# A nanobody against a bacterial glyoxalase/bleomycin resistance protein/dioxygenase

Target sequence: MMKFDHAALQVQNMDRAIAFYTEKLGFTLNNRAINQEEQEEYAFISAGNVRIELIQDLTNDYTLPILKKPFCPHLCVEVEDLEVAVRDLEAMEIPILRGPLEIENEETWVYFSDPDHNVLEFIQWYNKK

Starting nanobody (VHH): QVQLVESGGALVQPGGSLRLSCAASGFTFSTLNMRWYRQAPGKEREWVAGIFGILGNKSYEDSVEGRFTISRDDARNTVYLQMNSLKPEDTAVYYCTKGVWVSSLDRLVYYWGQGTQVTVSS

Here is the predicted structure of the unmutated complex.
Amino acid sequence: MMKFDHAALQVQNMDRAIAFYTEKLGFTLNNRAINQEEQEEYAFISAGNVRIELIQDLTNDYTLPILKKPFCPHLCVEVEDLEVAVRDLEAMEIPILRGPLEIENEETWVYFSDPDHNVLEFIQWYNKK
Amino acid sequence: QVQLVESGGALVQPGGSLRLSCAASGFTFSTLNMRWYRQAPGKEREWVAGIFGILGNKSYEDSVEGRFTISRDDARNTVYLQMNSLKPEDTAVYYCTKGVWVSSLDRLVYYWGQGTQVTVSS
């Protein structure tokens, strides 16, 4: 049986990315290492059953993606209360790219980004599909 | 001013259960970066469980994992520590803390409650 294992995100600066995901968002840093053969630094971070790999190419500068609609690709984390999540984003000085948006009686969500322009979403389901 | 009020500490028998509460009030009403510590008589204060960051990542000290569960009620700005299968070595004053991001310092600053006594004895 196949299982989802992780998503990978490219970052320009590994220290900055780890600080964002661990200190502001609350991921756990599980492993961090350099792959000398590929000339990459990588780190695995997790929150609950979600695993993300952060990758920094050590040979080139990374040109950050442009942040515009439809904000894809993105990773989405479900939260219990979006109003609280928005206040927390503001308290951590993380700008909201778009939202809160709502589909009445179904969902509310926001888009934001990490420092490397990887798009993230918080969603609250009223009626999860 | 951030204020933290712990409650729920009691005397219980080994194997028993308790639920501690920590209600936060003040400038910011959130459960962001709330943690539990404990201090047994004659010992240093030690970390027990925490919720860290916006995602509410939960982590536990090894000796309580599987027995204790931290949770939060963001509507009431309260975190709970459900303590099951209590042992005499869990006897301590339990403290709640809350980290508040202070942009001028570029770091979390932690506030502490007064503590609630948990005693586990036969």

The site on the target, a bacterial glyoxalase/bleomycin resistance protein/dioxygenase, was a hydrophobic patch formed by Leu25, Phe27, Val77, Leu89, Met92 and Phe122, with Lys24, Arg87, Asp88 and Glu93 around its rim. The nanobody set Ile54 and Leu55 of CDR2 against the patch, while CDR1 lay along the helix carrying target Asp88 and Met92, and CDR3 reached target Lys24, Met92 and Glu93. Residues are numbered sequentially along each chain, not by an antibody scheme.

All structures and binding outcomes here were predicted, and none was measured. Each step made substitutions in the incumbent, the best design so far, and was judged against it.

## CDR2 and the hydrophobic patch

Step 1 combined L55W in CDR2 with S103A in CDR3, and the predicted effect was negative. Binder Leu55 had rested against target Leu25, Phe27, Val77 and Phe122, with a main-chain hydrogen bond to Leu25, while binder Ser103 had hydrogen-bonded to target Glu93. The variant could not be placed reliably on the target. Either the added bulk or the lost hydroxyl could have been responsible.

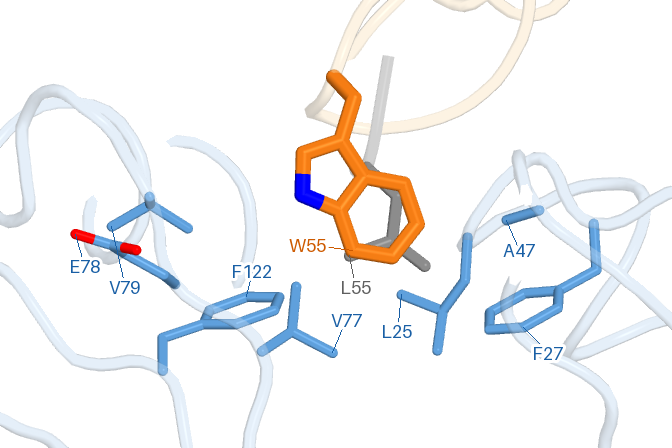
L55W near target Leu25, Phe27, Val77 and Phe122, with the old side chain in gray, the new one in orange and target residues in blue. Each close-up shows one of several predicted models, with close polar atoms joined by dashes; a bond that most other predictions lack is treated as absent in the text.

In step 2, N57F had a negative predicted effect. Binder Asn57 had made hydrogen bonds to target Thr28 and the backbone of Gly26, at the edge of the patch. A phenyl ring can make neither, which may have been the cost in this background, although no dependable pose emerged to show it.

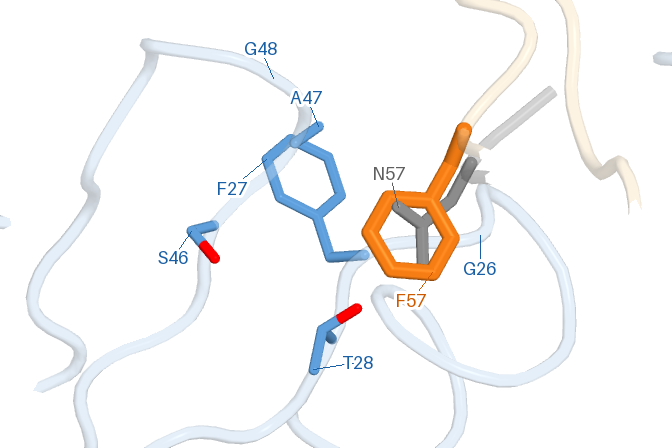
N57F, laid onto the earlier design's pose, near target Gly26, Thr28, Ala47 and Gly48.

Step 3 made L55W alone, and the prediction was negative. Leucine's fit against target Leu25, Phe27, Val77 and Phe122 gave way to an uncertain placement, so tryptophan was harmful even with binder Ser103 intact. Its indole was probably too large for the space.

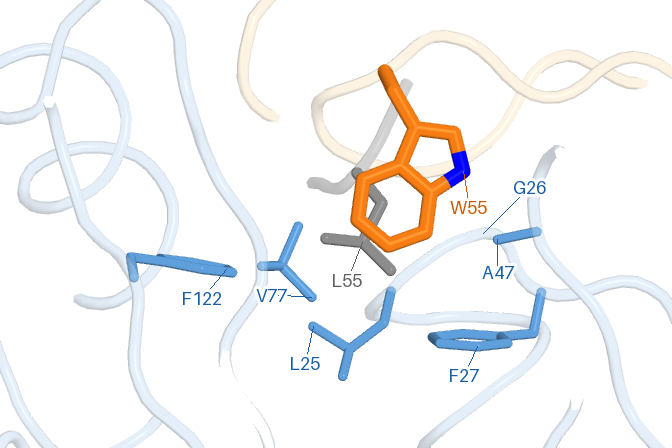
L55W among target Leu25, Phe27, Ala47, Val77 and Phe122.

Step 4 changed the neighbouring residue with I54Y, to negative predicted effect. Binder Ile54 had nestled among target Leu25, Asp88, Leu89, Met92 and Phe122, its backbone hydrogen-bonded to those of Lys24 and Leu25. Tyrosine gave no convincing complex, perhaps because its long ring and hydroxyl could not fit without displacing that backbone.

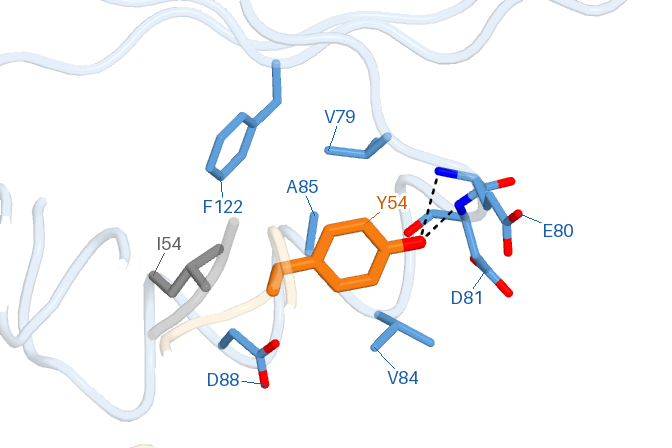
I54Y with target Val79, Val84, Ala85, Asp88 and Phe122.

For I54M, in step 5, the predicted effect was also negative. Methionine is hydrophobic and close to isoleucine in volume, yet the model no longer settled on a pose. This suggests that packing between target Leu25 and Leu89 depended on shape too, since isoleucine is branched and constrained where methionine is long and flexible.

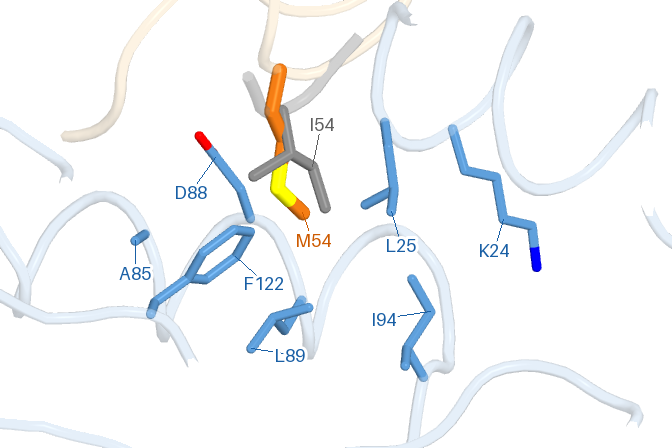
I54M beside target Lys24, Leu25, Asp88, Leu89 and Phe122.

Step 6 introduced I54N and came out negative in the prediction. Asparagine offered a polar amide where isoleucine had met target Leu25, Leu89 and Phe122, and the binder's position became uncertain. Burying an amide without hydrogen-bond partners is costly, which plausibly applied here.

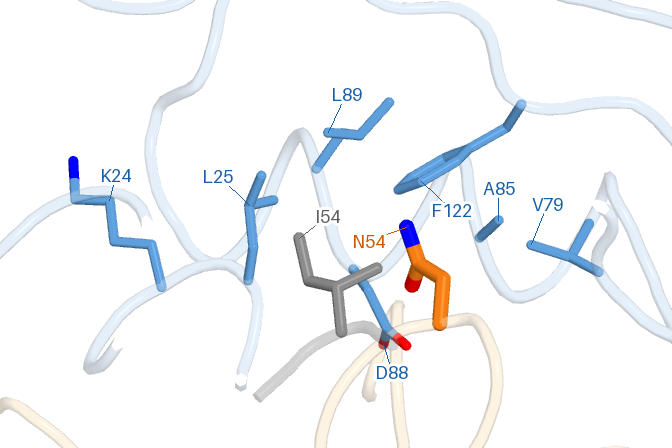
I54N, superimposed on the earlier design's pose, near target Leu25, Asp88, Leu89 and Phe122.

## The Asp88 helix, between CDR1 and CDR2

Step 7 paired L32Y with N33Y in CDR1, and their predicted effect was negative. Binder Leu32 had leaned on target Asp88 and Met92, while Asn33 only grazed that methionine. No trustworthy pose remained. Two adjacent tyrosines may have crowded the helix, but their effects could not be separated.

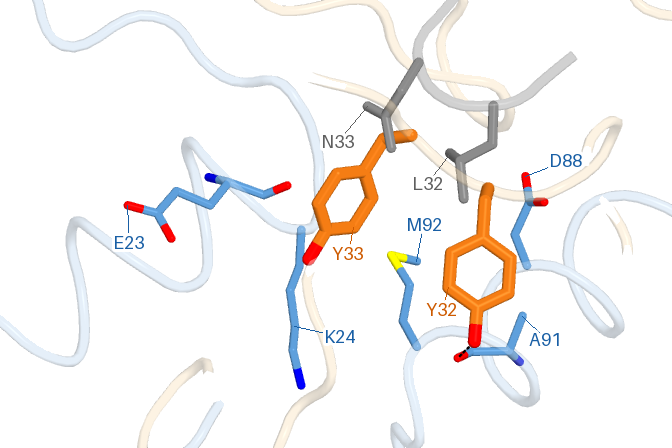
L32Y and N33Y with target Lys24, Asp88, Ala91 and Met92.

I54F followed in step 8, with a negative predicted effect. Isoleucine's contacts with target Leu25, Leu89 and Met92 were replaced by no well-defined interface. Because phenylalanine lacks a hydroxyl, the ring itself seemed a poor match for this position, whatever tyrosine's polarity had added.

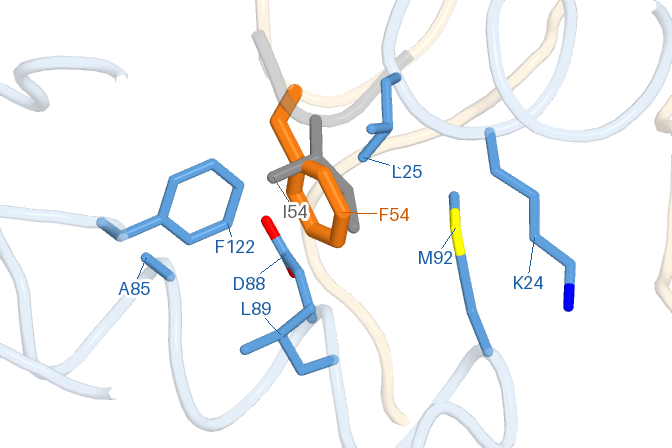
I54F among target Leu25, Asp88, Leu89, Met92 and Phe122.

Step 9 tried I54E, for which the prediction was negative. The substitution brought a carboxylate to a position that had touched mostly nonpolar side chains and target Asp88. Desolvation and charge repulsion were both likely penalties, though the pose was too uncertain to confirm either.

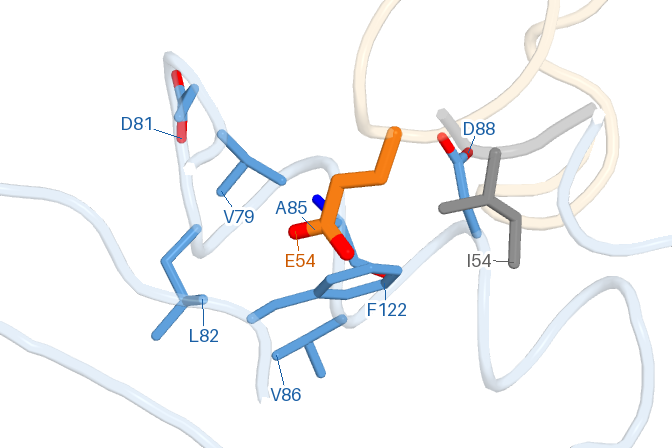
I54E, laid onto the earlier design's pose, near target Asp81, Ala85, Asp88 and Phe122.

Step 10 made L32F and L55F together, and the predicted effect was negative. One leucine had contacted target Asp88 and Met92, the other target Leu25, Phe27, Val77 and Phe122, and the double variant found no reliable placement. The result echoed the dislike of bulk suggested by L55W, but either ring could have caused it.

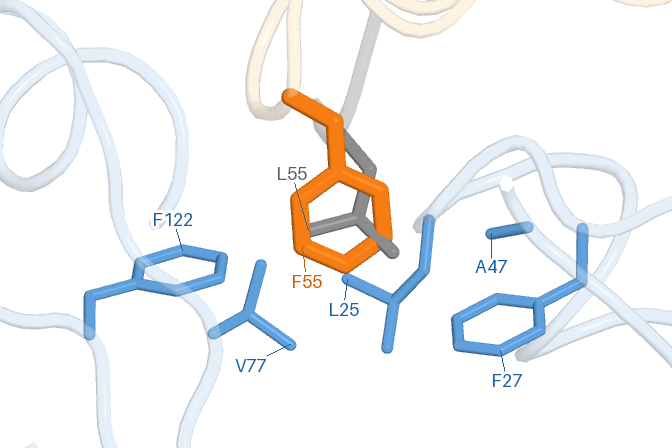
L55F beside target Leu25, Phe27, Ala47, Val77 and Phe122.

In step 11, L32I had a positive predicted effect and was carried forward in the new incumbent. Binder Ile32 lay against target Asp88 and Met92, just as leucine had, so the contacts did not explain the gain. Branching nearer the backbone may have suited the helix surface or steadied CDR1.

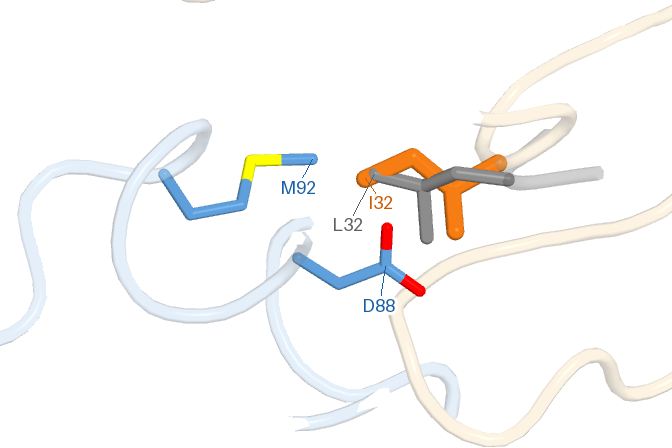
L32I with target Asp88 and Met92.

Step 12 added F52M and I54Y to that incumbent, and the predicted effect was strongly negative. Binder Phe52 had only brushed target Leu25 and Gly26, whereas Ile54 had been deep in the patch. The variant had no credible pose. Tyrosine was the likelier cause, having been unfavorable alone, but methionine may have contributed.

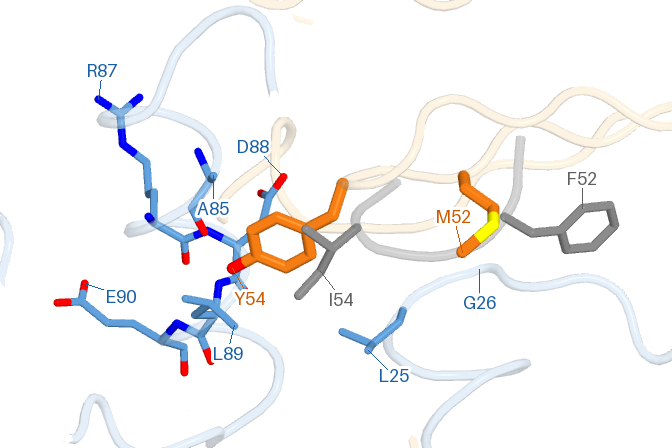
F52M and I54Y, superimposed on the earlier design's pose, near target Leu25, Gly26, Asp88 and Leu89.

F29R accompanied I54Y in step 13, with a strongly negative prediction. Binder Phe29 had been resting on target Arg87, and Ile54 on the patch, but the new complex was poorly defined. Arginine could have been repelled by target Arg87, although the tyrosine might account for the loss by itself.

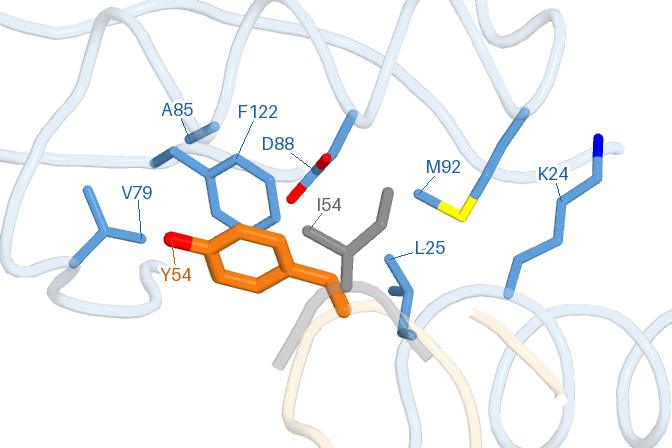
I54Y among target Lys24, Leu25, Asp88, Met92 and Phe122.

## The rim of the site and the flank of CDR2

Step 14 combined F29S with N57F; the predicted effect was positive, and both joined L32I in the incumbent. Where binder Phe29 had lain against target Arg87, serine made only glancing contact with Arg87, Asp88 and Ala91. Binder Phe57 reached target Ala47 and Gly48, small residues that can let a flat ring approach closely.

N57F had been unfavorable alone in step 2, but there it removed two hydrogen bonds. In the L32I background, binder Asn57 merely rested on target Gly26, so there may have been less to lose. F29S was never tried alone, and the gain could be assigned only to the pair.

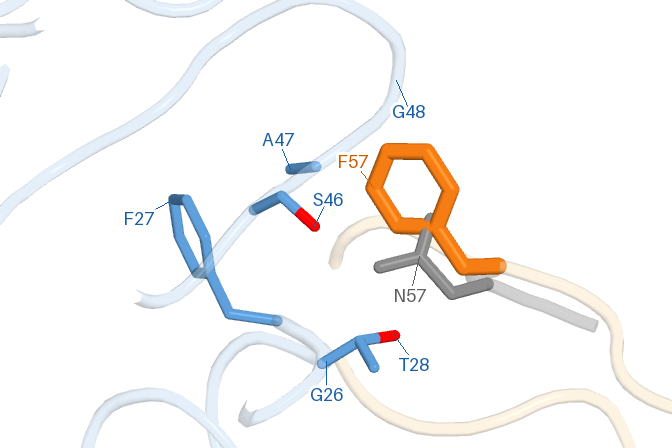
N57F near target Gly26, Thr28, Ala47 and Gly48.

Step 15 introduced K58P, whose predicted effect was strongly positive, and the variant became the incumbent. Neither lysine nor proline at binder position 58 kept a consistent contact with the target, so contacts offered no explanation. Proline restricts the backbone and may have held CDR2 in a shape that presented Ile54, Leu55 and Phe57 well.

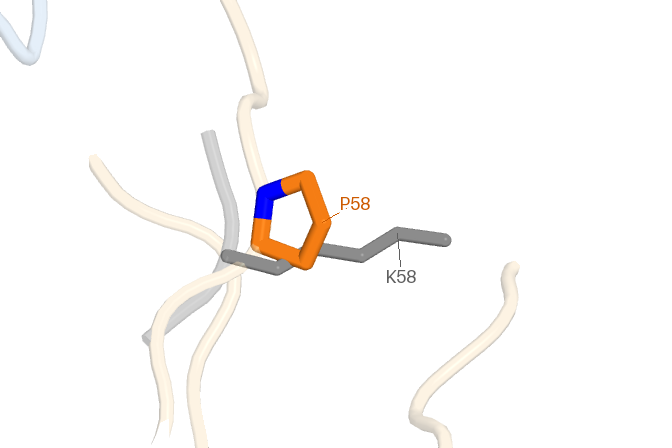
K58P, with no target residue close enough to be drawn.

## The interface as a whole

The best design carried F29S, L32I, N57F and K58P. Their combined predicted effect relative to the start was strongly positive, and the interface was modelled with confidence.

Final sequence: QVQLVESGGALVQPGGSLRLSCAASGFTSSTINMRWYRQAPGKEREWVAGIFGILGFPSYEDSVEGRFTISRDDARNTVYLQMNSLKPEDTAVYYCTKGVWVSSLDRLVYYWGQGTQVTVSS

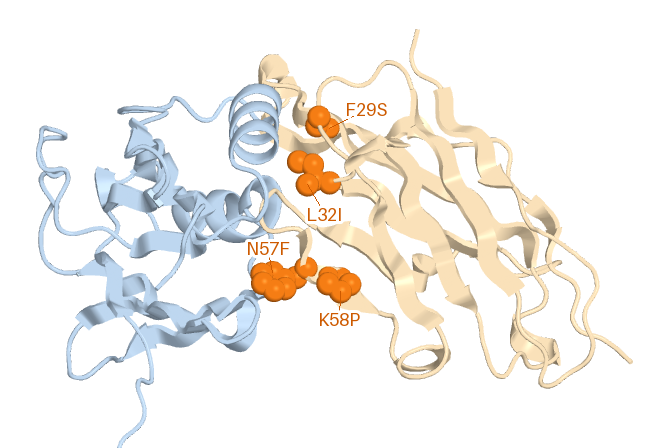
The whole final complex, with the target in pale blue, the binder in pale orange and side chains that differ from the start as orange spheres.

The predictions favored a binder built around two branched aliphatic residues, Ile54 and Leu55, which covered the hydrophobic patch and hydrogen-bonded through their main chain to the target backbone. Around them, the preferred design had isoleucine at 32 against target Asp88 and Met92, a ring at 57 on target Ala47 and Gly48 together with a small serine at 29, and proline at 58 just outside the interface.

Other binder residues completed the rim, though none was tested individually. In CDR1, the backbone of Thr28 hydrogen-bonded to target Arg87, and Ser30 to target Asp88. In CDR3, Trp101 covered target Lys24, Met92 and Glu93, Leu108 met target Met92, and Ser103 hydrogen-bonded to target Glu93.

The predictions argued against aromatic, polar, acidic or flexible unbranched replacements at binder position 54, and against tryptophan at 55. Rings at 32 and phenylalanine at 55 were suspect too, though seen only in pairs of substitutions. What they favored was keeping the aliphatic centre intact and adjusting side-chain shape and loop rigidity around it.